Mutating a minibinder against a SUKH-3 immunity protein

The target was the SUKH-3 immunity protein of a Nocardia toxin-antitoxin system.

Target sequence: MSDAEQMGFDIEFDEKTKAFLDWVAPERMESQIRSFLATTVPGIADYDGPWWKPAALTRILDATLELFGDWEAFGAPENHDRADQFVRFLGECCIKQHPGMAWTNEPGTGAPLYFEFGPAVHLIDSGLGETMLSLARELFMENYGPRMVEYSIQKAGEPI

Starting binder sequence: MMEFDELVERVNEALAELIRRGVDMSDEEAVTELVRERLGDLPDAEKEAIRALVHHFFRMHLRR

Folding the sequences together gives this model.
Amino acid sequence: MSDAEQMGFDIEFDEKTKAFLDWVAPERMESQIRSFLATTVPGIADYDGPWWKPAALTRILDATLELFGDWEAFGAPENHDRADQFVRFLGECCIKQHPGMAWTNEPGTGAPLYFEFGPAVHLIDSGLGETMLSLARELFMENYGPRMVEYSIQKAGEPI
Amino acid sequence: MMEFDELVERVNEALAELIRRGVDMSDEEAVTELVRERLGDLPDAEKEAIRALVHHFFRMHLRR
């Protein structure tokens, strides 16, 4: 296949849309989250229960806060792989708690991790949603970070 | 420092009272300050958490 034909993929799908679709591929999502869980809390990778709910979720969020320390470290280039995994973890927690939610691209919301797309989850029916960088930033709130993230996940898909 | 569950309860009570009094709920920033005033002189961490909780209220109740 020629370079011109590969460069022509933009005619069918723009490059930013392709990057997002590759990023959300189910097999990649699963493998990255499994890697994240294996490295954050001793024993969590062997846990067969719902890691997207307390009490496991609480332990994972506490450990993640300790791993990064603050928002500046979360966005630092040497941490991007683990930060990307945490973003995936957060969105999948939202979706597992709220089956009516799905991944979507909100362009312009991916900094400091993503420049071609913005990972978000939203209710399919209403379009109401949350960007993952906004959600991830809540982890680093003084004193309330992990609890605020838990609250935000719980409320992401709940009707009023 | 107030426990998170208590802070959530206090914020929700403040929002309900503002609604009962007919306060203009169209400006999220203004409502945030009114909630902060009702809860008193609180540390910055609690003030930041109040902002986030009011934001979630606006996402859920007023984005239709």

Every structure described here, and every gain, loss or lack of change, was computed rather than measured.

The binder with M2I and F4Y was predicted to bind far more weakly than the starting design, which served as the template. In the template, binder M2 made a backbone hydrogen bond to target Y144, and F4, in helix 1, lay against target Y144, R147, M148 and Y151. The variant could not be placed reliably on the target. Tyrosine's hydroxyl may have been costly to bury, although the branched isoleucine could also have strained the binder's N-terminal loop. Neither mutation was kept.

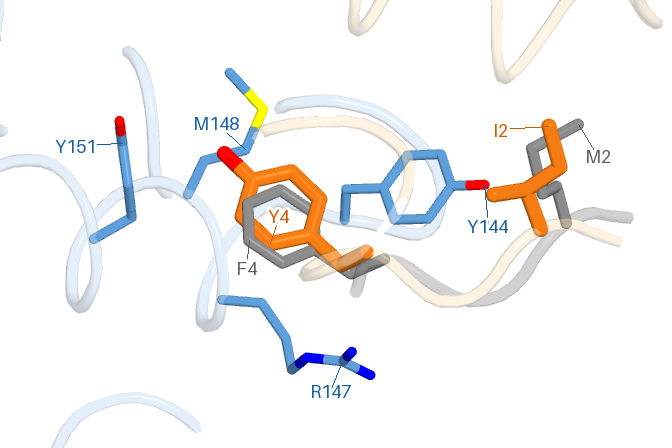
F4Y and M2I near target Y144, R147, M148 and Y151, with old side chains gray, new ones orange and target residues blue. Throughout, dashed lines are the polar contacts of just the one model drawn; the text goes by what most predictions agree on, which may be fewer bonds.

As far as predicted binding went, pairing M1L with F4Y was highly detrimental. The binder's first residue exchanged its contact with target Y144 for one with N143, while Y4 kept all the neighbors of F4. These contacts did little to explain so large a loss, though the recurrence of F4Y cast suspicion on the hydroxyl. The template stayed as it was.

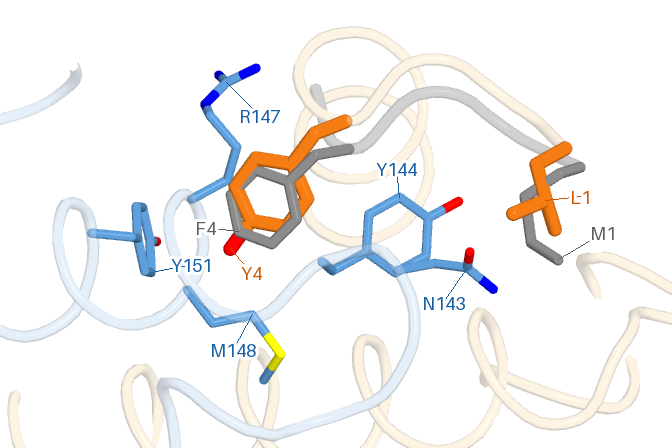
F4Y and M1L beside target N143, Y144, R147, M148 and Y151.

If L53M and R59N were made in helix 3, binding would probably be severely compromised. Binder R59 had formed a salt bridge with target E130, hydrogen-bonded to the G129 backbone and rested on L128; the short, neutral asparagine only grazed G129 and E130. The binder shifted, and M53 kept leucine's contact with target M148 but lost Y151. The missing charge pair was a plausible cause, and the variant was dropped.

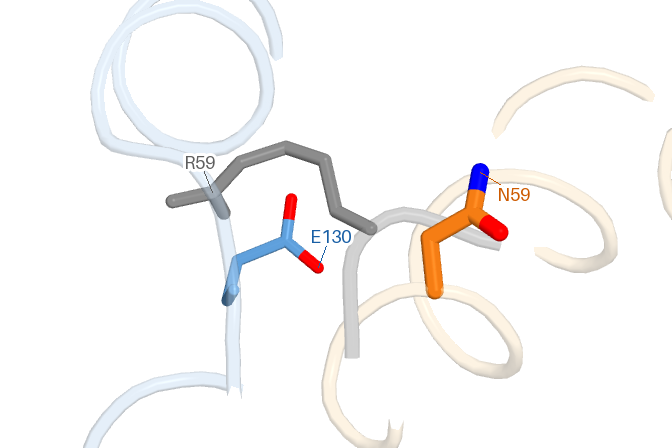
R59N and target E130, with the old binder laid onto the new pose.

In the model, M2V with H61F appeared to leave the binder no better or worse at binding the target. Binder V2 preserved the hydrogen bond to target Y144, as a backbone interaction can when the side chain changes. In helix 3, H61 had only brushed target I160, and F61 found no lasting partner, so little was at stake. The template was retained.

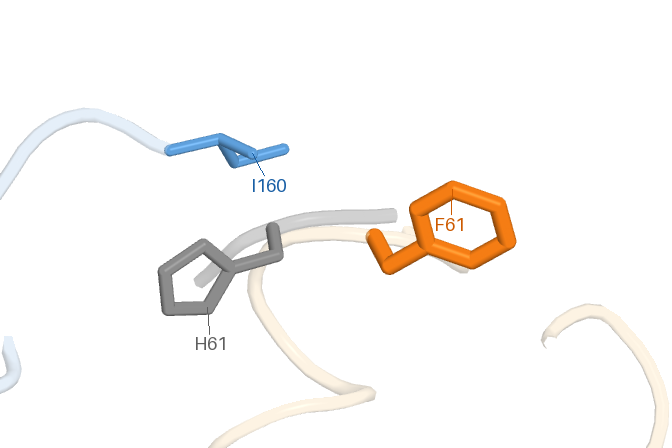
H61F and target I160, with the old binder laid onto the new pose.

The variant with F4E and E48L was expected to bind much more weakly than the template, and was discarded. No dependable complex emerged. Glutamate put a charge where binder F4 had covered the largely nonpolar surface around target M148, a cost that nearby R147 presumably could not offset. The effect of replacing E48, which had touched target M141 from helix 3, could not be separated.

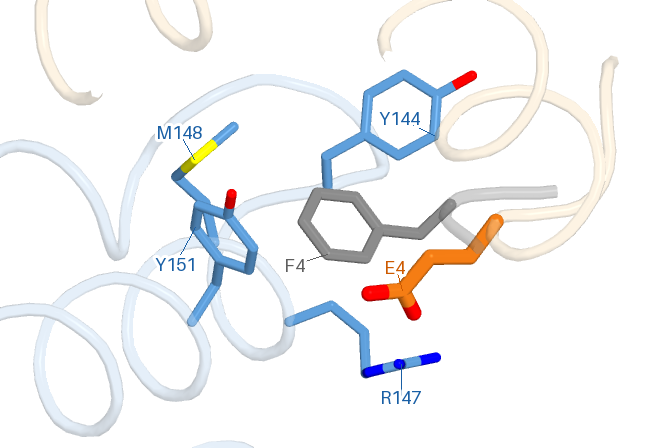
F4E laid onto the earlier pose, with target Y144, R147, M148 and Y151.

The binder with A45L and A49S was a weaker predicted hit than the template. Both helix 3 positions kept their target partners, E142 for residue 45 and Y144 for residue 49, so the contacts offered no clear explanation. A greasy leucine beside a carboxylate, or a polar serine against a ring, may have been a poor match. Both alanines stayed.

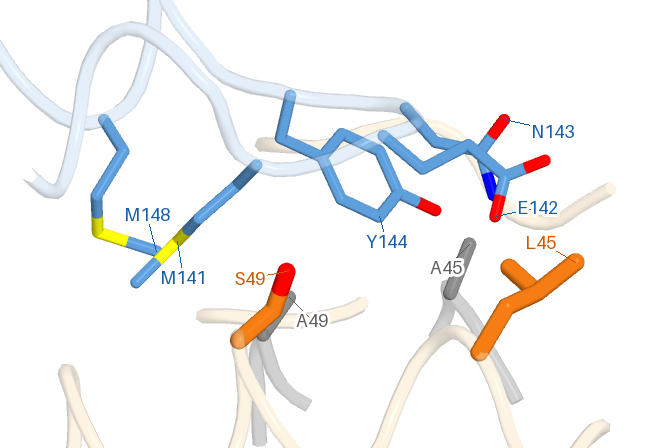
A49S and A45L beside target M141, E142, N143, Y144 and M148.

For binding the target, L53W with H61Q was computed to be strongly detrimental. Binder W53 kept leucine's contacts with target M148 and Y151 and added hydrogen bonds to E138 and S152, while Q61 met target I160. However, the binder moved, pulling its M1 and A49 off target Y144 and its A52 off M148. The bulky indole seemed to gain its contacts at the expense of the surrounding fit, and the pair was rejected.

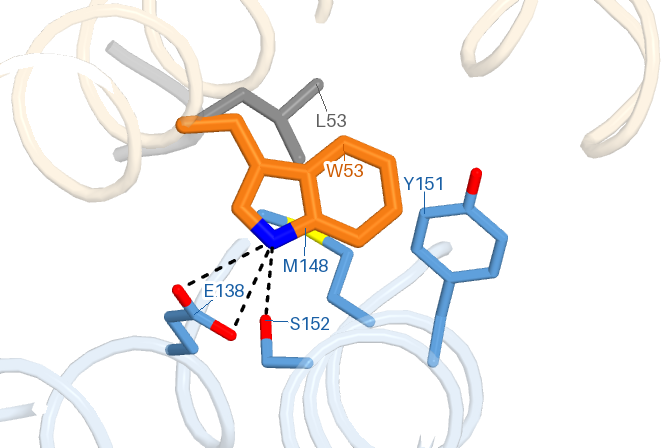
L53W with target E138, M148, Y151 and S152, the old binder laid onto the new pose.

If F4Y and A52E were introduced together, binding would probably be badly impaired. The modelled binder found no well-defined position. Its A52, in helix 3, had sat against target M141 and M148, whose nonpolar side chains offer a carboxylate little compensation for lost water. Since F4Y had already accompanied large losses, the glutamate could not be blamed alone. Neither was adopted.

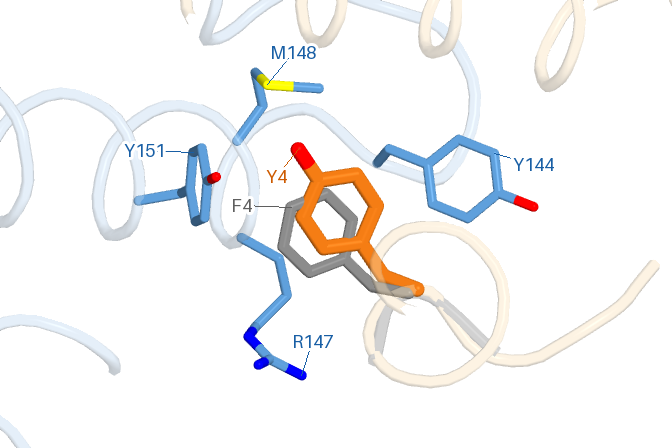
F4Y laid onto the earlier pose, with target Y144, R147, M148 and Y151.

In the model, L7S and M60E appeared to leave the binder far worse at binding, and they were set aside. Binder L7, in helix 1, had leaned on target Y144, and M60, in helix 3, on target K155 and I160. Glutamate might have paired with that lysine, but the variant gave no trustworthy arrangement. Removing hydrophobic packing at both ends of the interface was a likely problem.

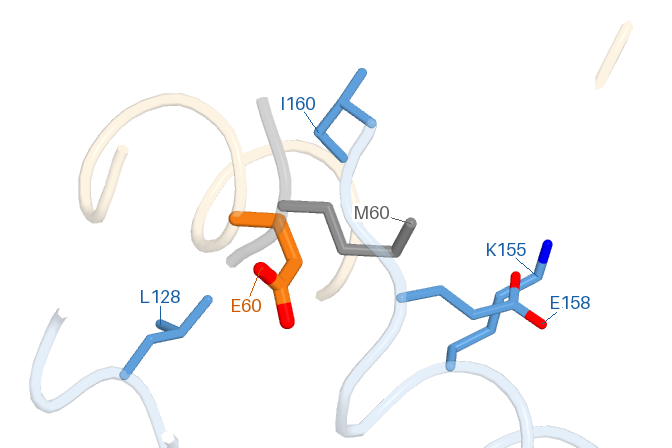
M60E laid onto the earlier pose, with target L128, K155, E158 and I160.

The variant carrying F4N and R63M was predicted to show much weaker binding than the template. Its placement was uncertain. Binder R63, in the C-terminal loop, had scarcely reached target L128, so the likelier culprit was the exchange of the F4 ring for a small polar amide ill suited to covering target M148 and Y151. The template was unchanged.

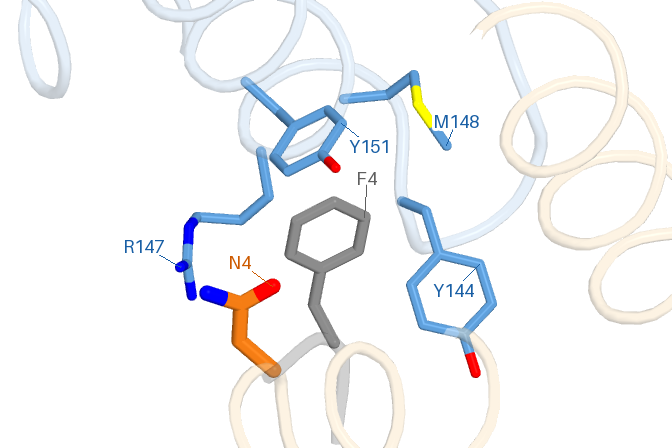
F4N laid onto the earlier pose, with target Y144, R147, M148 and Y151.

The binder with F4A and A49Y was a far weaker hit in the calculation, and was also abandoned. The mutations removed a ring from helix 1 and added one to helix 3, where A49 had lain against target Y144. No convincing complex formed. Alanine probably left a hollow, while tyrosine may have crowded a site that suited a methyl group.

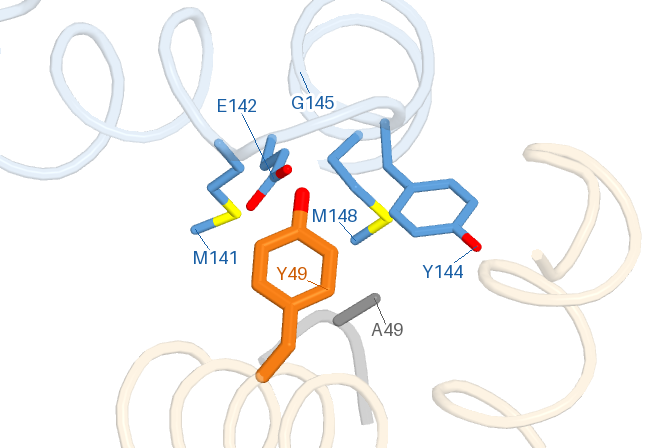
A49Y among target M141, E142, Y144, G145 and M148.

As far as modelled binding went, L53M with H56F was beneficial. Binder H56 had hydrogen-bonded to target E138 and S152; phenylalanine gave up those bonds and settled against E130, L135, S152 and A156. The flexible M53 held on to target M148 and Y151. The binder shifted, its H55 gaining a hydrogen bond to target E130 and its F57 and A49 reaching target Y151 and M148 respectively, although its F4 left Y144 and its A52 drew back from M148. Broader packing apparently outweighed the lost bonds. L53M had fared badly alongside R59N, suggesting that its partner mattered, but neither mutation was tested alone. This variant became the template.

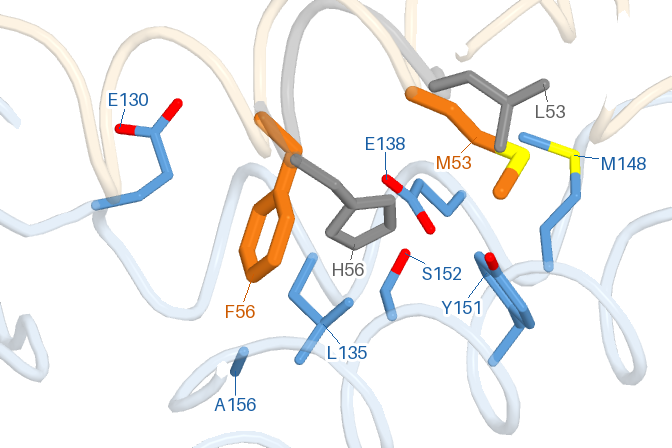
H56F and L53M with target E130, L135, E138, M148, Y151, S152 and A156, the old binder laid onto the new pose.

If A49K and H61V were added to this template, binding would probably be greatly compromised. Binder H61 now touched target I160 and hydrogen-bonded to the backbone of A156 and E158, which a valine side chain cannot do. Lysine brought length and charge to the spot where binder A49 met target M148. Either could explain why the variant lacked a reliable binding position, and neither was kept.

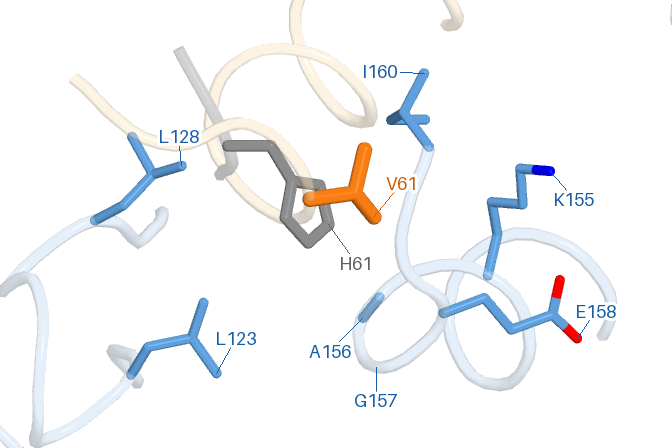
H61V near target L123, L128, K155, A156, G157, E158 and I160.

In the model, A52I with H61N appeared to make the binder worse at binding the target. Binder I52 pressed against target E138 and M141, which alanine had hardly reached. At binder position 61, asparagine stayed beside target I160 but lost histidine's hydrogen bonds to the target backbone. That loss may have outweighed the added packing, and the pair was not carried forward.

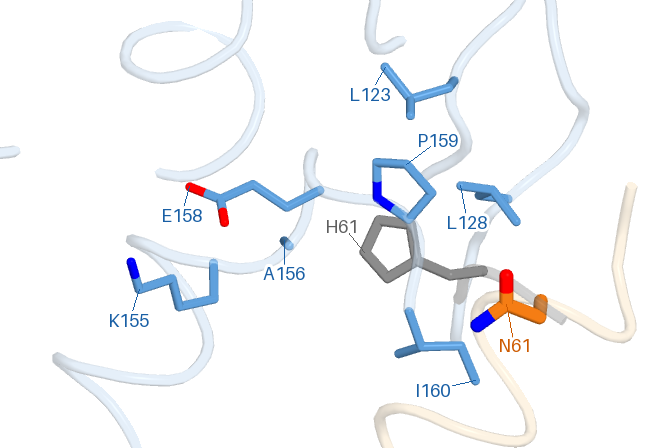
H61N near target L123, L128, K155, A156, E158, P159 and I160.

The variant with F4Y and D5P was expected to bind far more weakly than the template. Binder Y4 hydrogen-bonded to the backbone of target R147 but no longer lay against Y151. Proline removed the faint contact of binder D5 with target R147 and, lacking an amide hydrogen, may have disturbed the start of helix 1. Tyrosine had again accompanied a large loss, and the template stood.

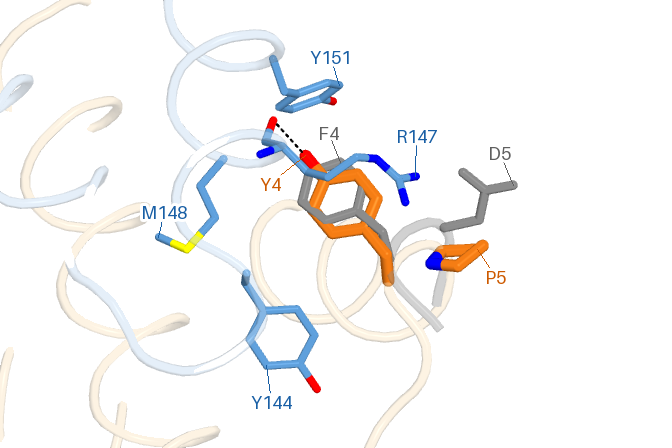
F4Y and D5P beside target Y144, R147, M148 and Y151.

The binder with F4L and N12H, both in helix 1, was a weaker predicted hit. Leucine kept the contact with target R147 but lost M148 and Y151, while binder residue 12 remained at the fringe, near target Y151. Hydrophobicity alone thus seemed insufficient at position 4 without the reach of the ring. The variant was dropped.

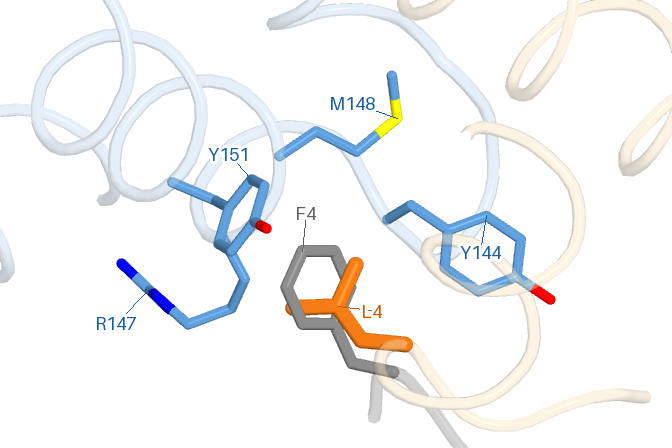
F4L beside target Y144, R147, M148 and Y151.

For binding the target, A52I with M60N was predicted to be beneficial. Binder I52 filled the space against target E138, M141 and M148. Binder M60 had been resting on target M101, G129 and E130, whereas N60 hydrogen-bonded to the backbone of K155. The binder shifted again, restoring contacts of its F4 with target Y144 and its E48 with M141, along with the salt bridge from its D5 to R147. In exchange, binder A49 left target M148, and F56 left target L135 and A156. Because A52I had lost ground alongside H61N, the gain could be assigned only to the pair. Both mutations were kept.

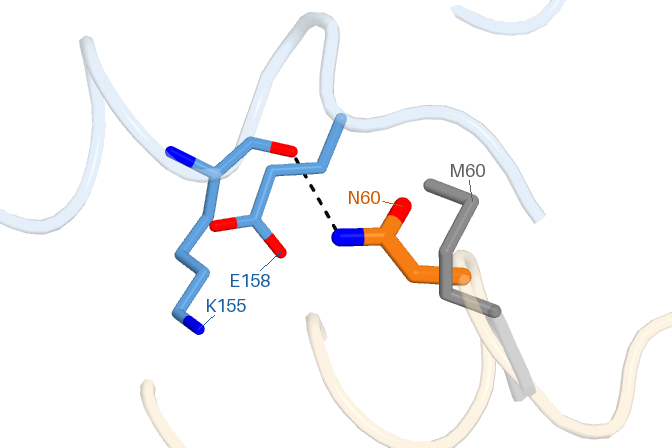
M60N with target K155 and E158, the old binder laid onto the new pose.

The best design combined A52I, L53M, H56F and M60N. It had a confidently modelled interface and was predicted to bind far better than the starting design.

Final binder sequence: MMEFDELVERVNEALAELIRRGVDMSDEEAVTELVRERLGDLPDAEKEAIRIMVHFFFRNHLRR

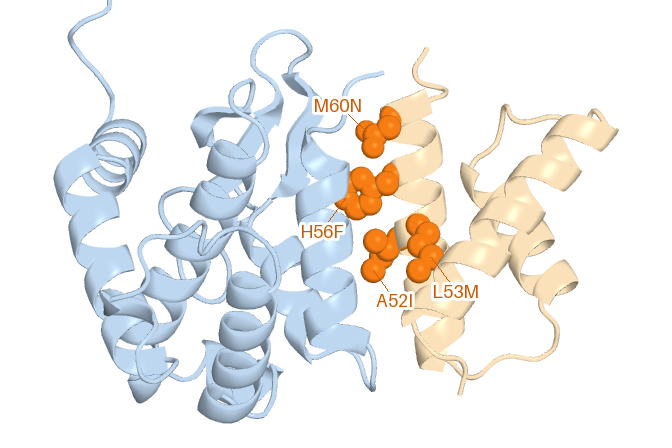
The final complex, with the target pale blue, the binder pale orange and the side chains changed from the start as orange spheres.

Overall, the predictions favored a binder that covered the target's helical patch of Y144, R147, M148 and Y151 with mostly nonpolar side chains. Phenylalanine at binder position 4 appeared central, since every variant replacing it fared worse, although each carried a second mutation. Around it, binder L7 and a small A49 lay against target Y144, binder E46 and the M2 backbone hydrogen-bonded to the same tyrosine, V8 met target Y151, and an acidic D5 paired with target R147.

Along binder helix 3, the predictions favored medium-sized hydrophobic residues at 52 and 53 around target M148, and a phenyl ring at 56 against target S152. Polar groups completed that end of the interface, with binder H55 and a positively charged R59 engaging target E130, and a neutral amide at 60 bonding to the target backbone. Changes to avoid, judging from paired mutations, included a hydroxyl, a charge or a smaller side chain at binder position 4, larger or polar residues at 49, tryptophan at 53, glutamate at 52 or 60, and loss of the arginine at 59.